Student: The target is a DUF4180 domain-containing protein from Hymenobacter.

Target sequence: MSLLILLDEPHLTISYDSRNQWLYTDWVGNQNLRTLQLGCEQIILHLQAEHCRKILNDNTRLSSVHAQARSWVEEGFLKQLAAAGLEYMAWVYSLDFDSRFSTDLTLLRNTQTVVVGFNDLVAAYAWLEKCEAH

Starting nanobody, numbered sequentially: QGQLVESGGGLVQPGGSLRLSCADAGSTFRYSDAAWYRQAPGKERELVARIMWGGYTDYADFVKGRFTISRDNAKSTLYLQMNSLKPEDTAMYYCAREGVNSDDDSLYWGQGTRVTVSA

The two are predicted to dock like this:
């Protein structure tokens, strides 16, 4: 069964994978603090609405992220996801080296939520599929 | 949903190779599971290979590593690389995909491309 599209915006598509019961977040183009905050609010809304405990976060089409937005992701967004019941996140890095949103995910761990980085979507999918959510 | 158009079929000798392509005109290809099927004269249509939206692949047993399914989401195109072709691979080959935002397992089909393997 294919994805159910929940949000389709120029900067972000959010989809629900009913087979795996997770959200797929597909980021596109350049992101500043405002576009990230708006997108993250929608991710939290849909995470709760679909009762998901997993996210496959795809940054392969992401071009750039403003520096202040990186801080906000590390300090705010992941904590909000954990509070909303997220247990696992697969973080797929941008393919564009110069525009890569590079985050040290070991510094992002501060709760029971597990976040693991990947260089390709197939590996991320396979890992996330094996995670046992409660 | 989009329109599917197959190409790349033809006549090839045993042991040869062909690469089939399937272009999807729709904008939702990257969010769909997709597959190749085949139908030989007098036989039922059968799954050859499928590829999930996340890139995970699954093959029919008769493929035995000879075929590779792949996708290019930027081009909205599905591929089947067919190597070590045998006469029993002669069939009409169809691409198929699932509809996005659908509860059922209905498949959208292309018109097919013919593959003939003979001396």
């Amino acid at each position: 069964m294919s994805l159910l599209i929940l949000l389709d915006e120029p900067h972000l598509t959010i989809s629900y994978d009913s087979r795996n019961q997770w959200l797929y977040t597909d980021w596109v183009g350049n992101q500043n603090l405002r576009t990230l905050q708006l997108g993250c609010e929608q991710i939290i809304l849909h995470l709760q609405a679909e009762h998901c405990r997993k996210i496959l976060n795809d940054n392969t089409r992401l071009s750039s992220v403003h520096a202040q937005a990186r801080s906000w992701v590390e300090e705010g967004f992941l904590k909000q996801l954990a509070a909303a019941g997220l247990e696992y996140m697969a973080w797929v890095y941008s393919l564009d080296f110069d525009s890569r949103f590079s985050t040290d995910l070991t510094l992002l761990r501060n709760t029971q939520t597990v976040v693991v980085g990947f260089n390709d979507l197939v590996a991320a999918y396979a890992w996330l599929e094996k995670c046992e959510a409660h | 949903q989009g329109q599917l158009v197959e190409s790349g079929g033809g006549l090839v000798q045993p042991g040869g190779s062909l690469r089939l392509s399937c272009a999807d005109a729709g904008s939702t290809f990257r969010y769909s599971d997709a597959a190749w099927y085949r139908q030989a004269p007098g036989k039922e249509r059968e799954l050859v290979a499928r590829i999930m939206w996340g890139g995970y692949t699954d093959y029919a047993d008769f493929v035995k590593g000879r075929f590779t399914i792949s996708r290019d989401n930027a081009k909205s195109t599905l591929y089947l690389q067919m190597n070590s072709l045998k006469p029993e691979d002669t069939a009409m080959y169809y691409c198929a995909r699932e509809g996005v935002n659908s509860d059922d397992d209905s498949l959208y089909w292309g018109q097919g491309t013919r593959v003939t393997v003979s001396a």

Tutor: All the structures and binding outcomes here are computed rather than measured.

Student: What does the nanobody substitution p.Glu98Asp do?

Tutor: Glu98, in CDR3, rests against target Met1 and hydrogen-bonds to Ser2. Predicted binding is reduced. No reliable pose emerges, but the shorter acid may fit less comfortably.

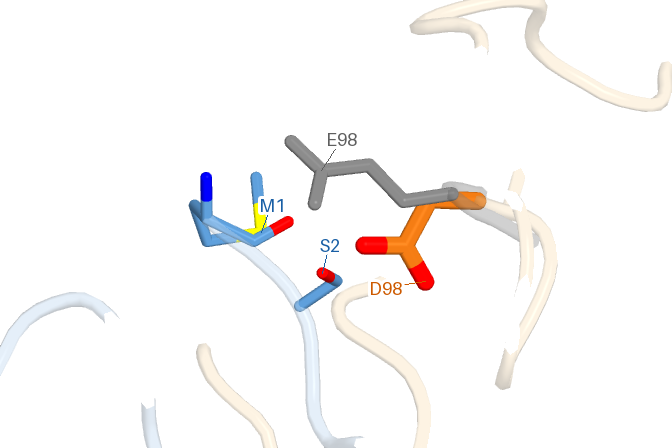
Here is p.Glu98Asp, with the old side chain gray, the new one orange, and target Met1 and Ser2 blue. The close-ups each come from a single predicted structure, whose polar contacts are dashed; the description keeps to bonds found in a majority of the models.

Student: And p.Arg30Phe + p.Tyr31Phe?

Tutor: In CDR1, Arg30 forms a salt bridge with target Asp26 and lies against the like-charged Arg61. Tyr31 contacts target Leu3, Ile5 and Tyr24 and hydrogen-bonds to Thr13 and Asp26. The pair is computed to be unfavorable. Its placement is uncertain, though losing polar groups may hurt.

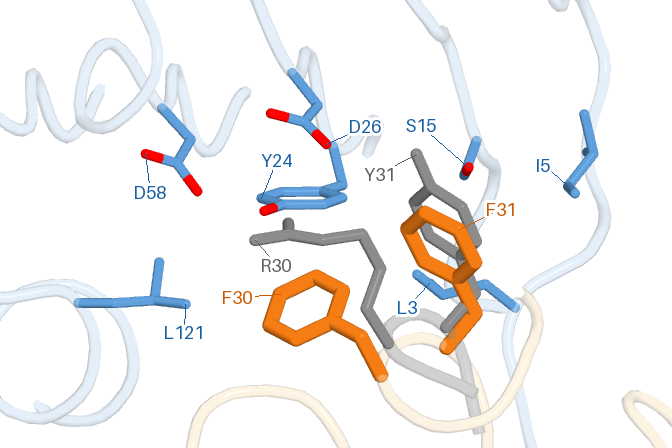
The p.Arg30Phe + p.Tyr31Phe mutant is overlaid on the earlier pose, near target Tyr24 and Asp26.

Student: What about p.Tyr31His + p.Met52Phe?

Tutor: This replaces the same tyrosine and CDR2's Met52, which grazes target Arg19. Predicted binding is reduced, with no dependable structure to show why.

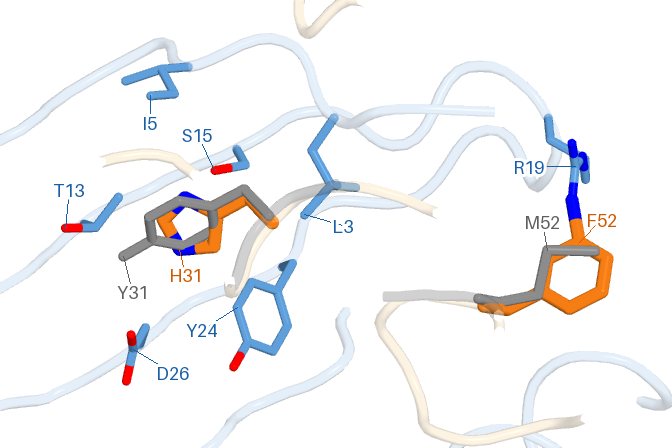
Target Arg19, Tyr24 and Asp26 accompany p.Tyr31His + p.Met52Phe.

Student: How does p.Tyr56Gly fare?

Tutor: Tyr56, in CDR2, has no lasting target contact. Predicted binding is improved, making this mutant the current lead. Glycine has none either, so contacts don't explain the gain.

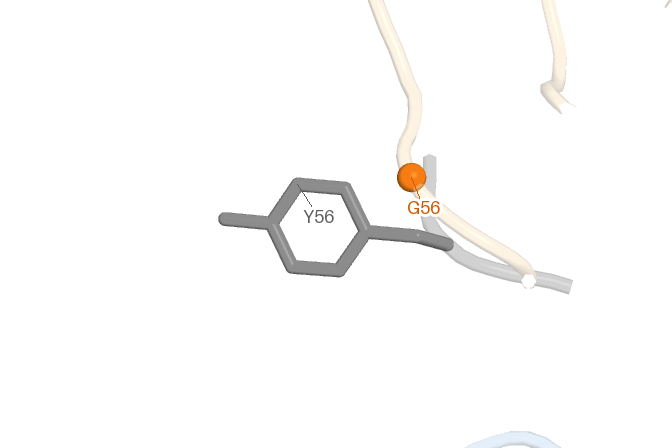
The p.Tyr56Gly site has no target residue nearby.

Student: And p.Glu98Gly + p.Val100Leu?

Tutor: Glu98 holds target Ser2, while its CDR3 neighbor Val100 leans on target Ile5. Predicted binding is greatly reduced. The pose is unresolved; losing glutamate's hydrogen bonds is one possible cause.

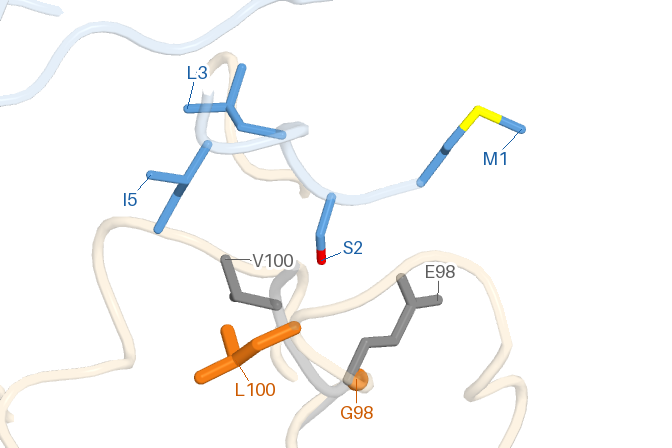
The p.Glu98Gly + p.Val100Leu mutant is overlaid on the earlier pose, beside target Ser2 and Ile5.

Student: What happens with p.Gly54Tyr + p.Asn101Asp?

Tutor: Gly54, in CDR2, skims target Val122 and Tyr125, and CDR3's Asn101 touches target Ile5. The pair is computed to be strongly favorable and becomes the current lead. Tyr54 lies against the target's helical Leu121, Val122 and Tyr125, plausibly burying hydrophobic surface that glycine leaves exposed. Asp101 makes no stable contact.

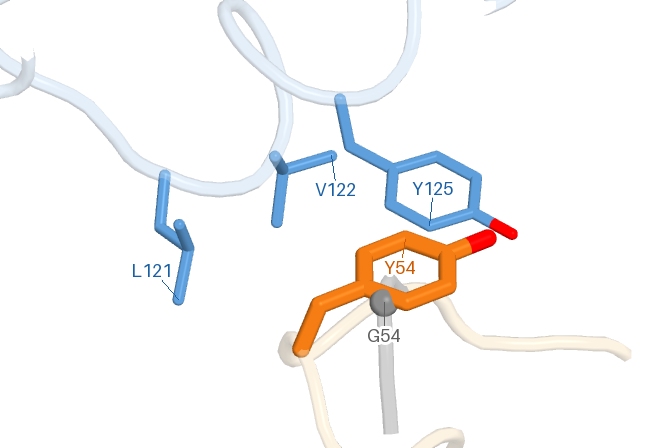
Target Leu121, Val122 and Tyr125 are drawn with p.Gly54Tyr.

Student: What about p.Tyr31Asn + p.Val100Met?

Tutor: Tyr31 bonds to target Thr13 and Asp26, while Val100 now only brushes target residues 2 to 4. Predicted binding is reduced. Asn31 keeps a backbone bond to target Leu3 and contact with Ile5 but loses the ring's other interactions, a likely cost. Met100 hardly engages, and two nanobody hydrogen bonds to target Ser2 disappear.

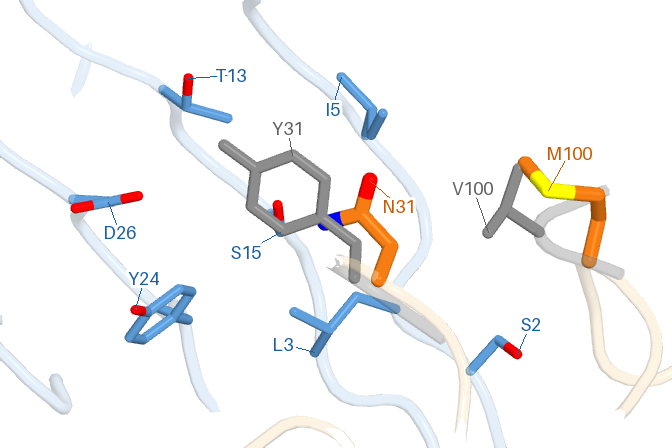
The p.Tyr31Asn + p.Val100Met substitutions appear with target Ser2, Leu3, Thr13 and Asp26.

Student: And p.Asp33Ile?

Tutor: Asp33, in CDR1, hydrogen-bonds to the backbone of target Met1 and, through its own backbone, to Ser2. The substitution is computed to be unfavorable. Isoleucine touches both but loses the Met1 bond, suggesting that nonpolar contact is a poor replacement.

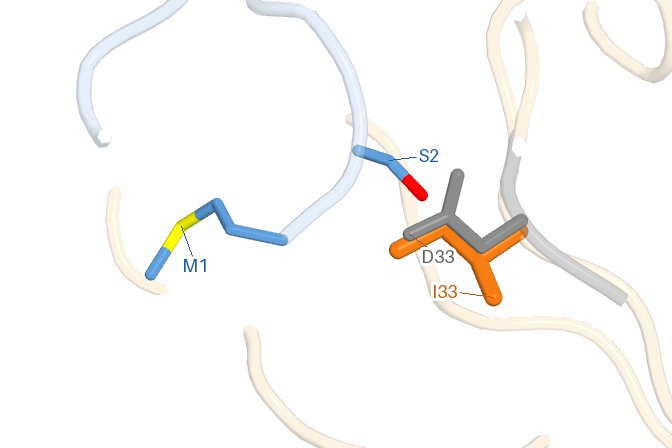
Target Met1 and Ser2 are shown with p.Asp33Ile.

Student: How about p.Ser32Lys + p.Gly99Lys?

Tutor: Ser32 in CDR1 and Gly99 in CDR3 both graze target Ser2. Predicted binding is improved, and this becomes the current lead. Neither lysine gains a partner, and some interactions vanish, including Tyr31's backbone bond to target Leu3, so the contacts leave this unexplained.

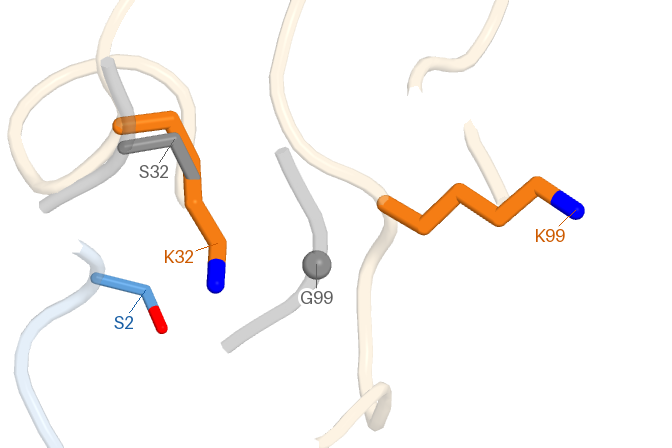
Target Ser2 appears with p.Ser32Lys + p.Gly99Lys.

Student: What does p.Asp101Asn do?

Tutor: Asp101 has no steady partner on the target. Predicted binding is essentially unchanged, and the current lead keeps aspartate. The restored asparagine is equally unengaged, which points to Tyr54 as the source of the earlier large gain.

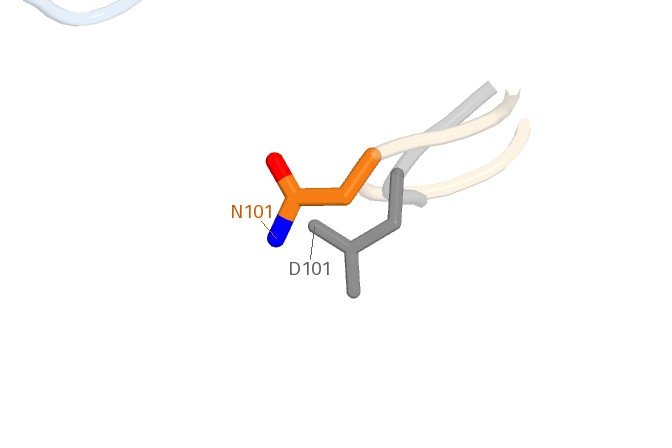
No target residue is near enough to draw with p.Asp101Asn.

Student: And p.Trp53Phe + p.Glu98Lys?

Tutor: Trp53, in CDR2, nestles against target Leu3, Tyr24 and Tyr125, and Glu98 bonds to target Ser2's backbone. Predicted binding is sharply reduced. Phe53 keeps those neighbors with a smaller ring; Lys98 bonds to the serine but loses the backbone interaction. Either change could be responsible.

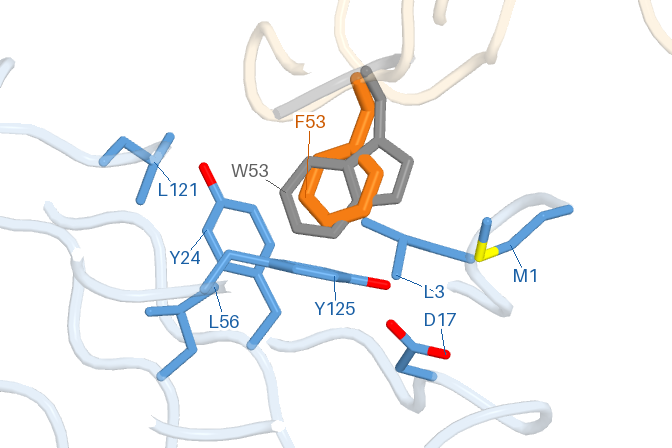
The p.Trp53Phe substitution is shown among target Leu3, Tyr24 and Tyr125.

Student: What about p.Gly55Ile?

Tutor: Gly55, in CDR2, lightly touches target Val122. Isoleucine is computed to be highly unfavorable. No trustworthy pose results; a branched side chain may crowd the helix or strain the loop.

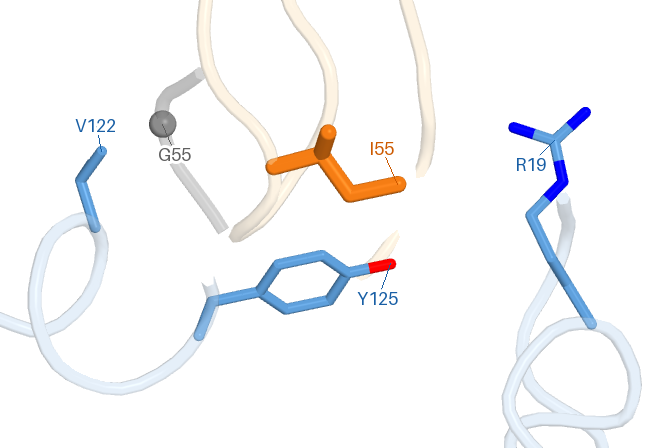
The p.Gly55Ile mutant is overlaid on the earlier pose, near target Arg19, Val122 and Tyr125.

Student: How does p.Tyr31Phe + p.Asp105Ala fare?

Tutor: Tyr31 now hydrogen-bonds to target Thr13, Asp26 and Arg61, while CDR3's Asp105 skims target Met1. Predicted binding is reduced. Phe31 touches target Leu3, Ile5 and Thr13 without those bonds, although Arg30 regains its salt bridge to target Asp26. The missing hydroxyl probably matters, but Ala105, which makes no lasting contact, could contribute.

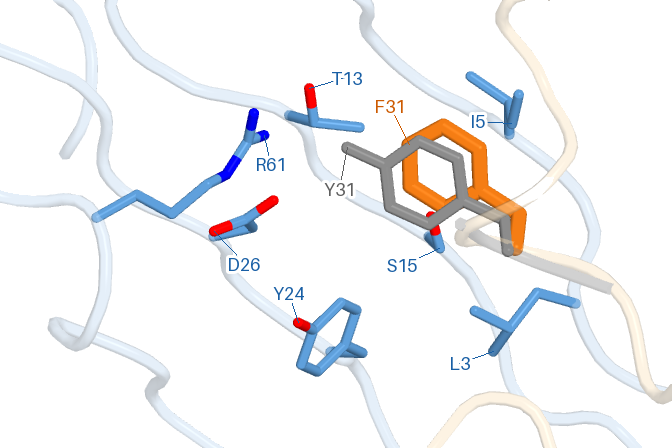
Target Thr13, Asp26 and Arg61 are drawn with p.Tyr31Phe.

Student: And p.Tyr31Asp?

Tutor: Besides making those bonds, Tyr31 presses against target Leu3 and Tyr24. Predicted binding is greatly reduced. Asp31 retains only the leucine contact and sits near target Asp26, so charge repulsion probably compounds the loss of the ring.

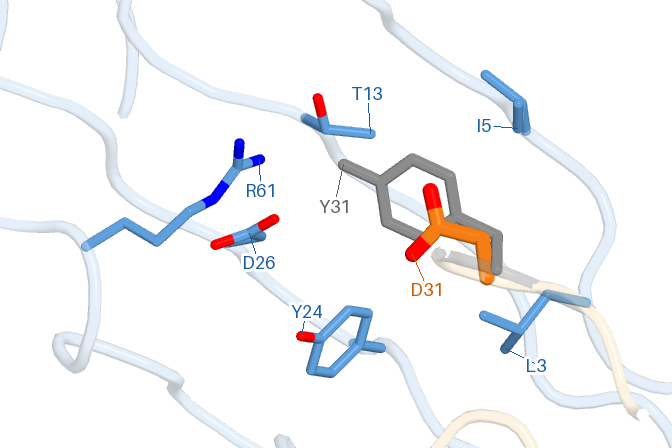
The p.Tyr31Asp substitution appears with target Leu3, Tyr24 and Asp26.

Student: What happens with p.Tyr54Trp + p.Asp105Tyr?

Tutor: Tyr54 covers target Leu121, Val122 and Tyr125, and Asp105 scarcely reaches target Met1. This mutant is computed to be unfavorable. Trp54 covers the same residues and Tyr105 settles against the methionine, so the contacts offer no clear cause.

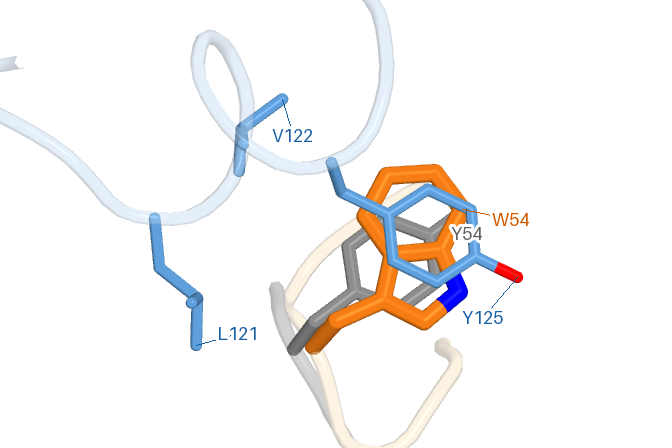
Target Leu121, Val122 and Tyr125 accompany p.Tyr54Trp.

Student: How about p.Glu98Asp + p.Asp105Ile?

Tutor: Glu98 holds target Ser2's backbone, and Asp105 grazes target Met1. Predicted binding is reduced. Asp98 keeps that bond and Ile105 has no stable contact, so the reason is unclear, though the result agrees with p.Glu98Asp alone.

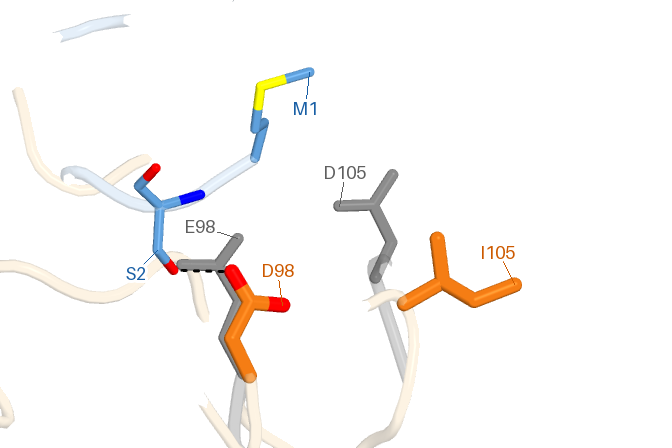
Target Met1 and Ser2 appear with p.Glu98Asp + p.Asp105Ile.

Student: And p.Tyr31Ile + p.Trp53Pro?

Tutor: Both original rings rest on target Leu3 and Tyr24. Replacing them is computed to be strongly unfavorable. The nanobody shifts, with Ile31 on target Leu3 and Ile5, and Pro53 on target Met1 and Leu3. Neither reaches target Tyr24, suggesting that the rings together help set the pose.

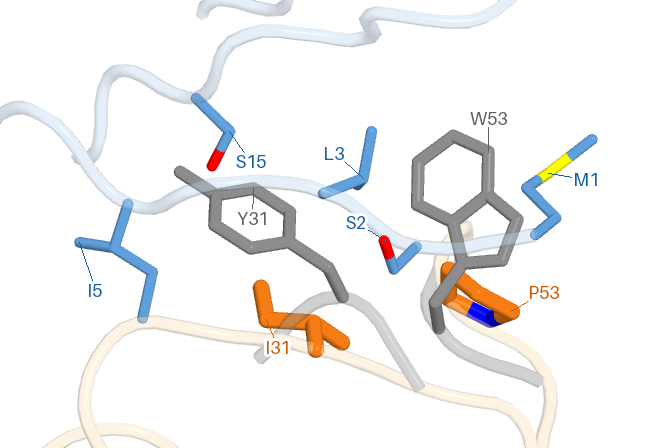
For p.Tyr31Ile + p.Trp53Pro, the old nanobody is overlaid on the new pose, near target Met1, Leu3 and Ile5.

Student: What does p.Gly56Ala do?

Tutor: Gly56 now just brushes target Val122. Predicted binding is about the same, so the current lead stays. Alanine brushes it too, suggesting room for a methyl group.

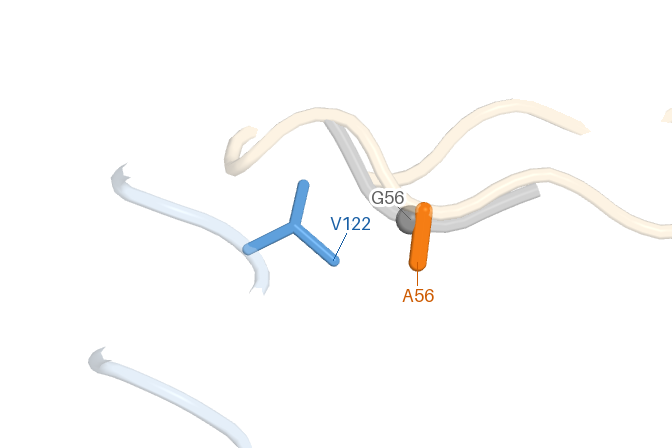
Target Val122 is shown with p.Gly56Ala.

Student: Which design ranks highest overall?

Tutor: The one carrying p.Ser32Lys + p.Gly54Tyr + p.Tyr56Gly + p.Gly99Lys + p.Asn101Asp. Its predicted binding is greatly improved over the start, and its interface is confidently modelled.

Its sequence: QGQLVESGGGLVQPGGSLRLSCADAGSTFRYKDAAWYRQAPGKERELVARIMWYGGTDYADFVKGRFTISRDNAKSTLYLQMNSLKPEDTAMYYCAREKVDSDDDSLYWGQGTRVTVSA

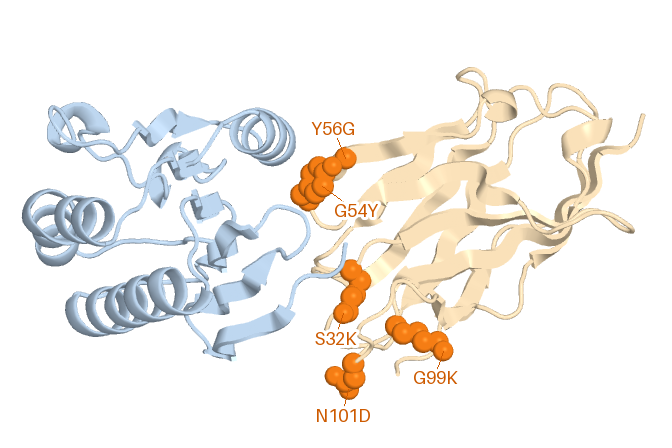
The whole complex shows the target in pale blue, the nanobody in pale orange, and side chains that differ from the start as orange spheres.

Student: So what does this target want from a binder?

Tutor: The predictions favor three aromatic side chains and one acid. Tyrosine at nanobody position 31 offers a ring to target Leu3 and Tyr24 and a hydroxyl to Thr13, Asp26 and Arg61. Tryptophan at 53 spans target Leu3, Tyr24 and Tyr125, while tyrosine at 54 covers the target's helical patch of Leu121, Val122 and Tyr125. Glutamate at 98 holds the backbone of target Ser2 and is preferred even to aspartate.

Around these, the predictions favor aspartate at 33, glycine at 55 and a small residue at 56. Lysines at 32 and 99 are favored as a pair, for unclear reasons, and 101 accepts aspartate or asparagine. They argue against replacing nanobody Tyr31, especially with an acid beside target Asp26, against branched bulk at 55, and against shortening the glutamate at 98.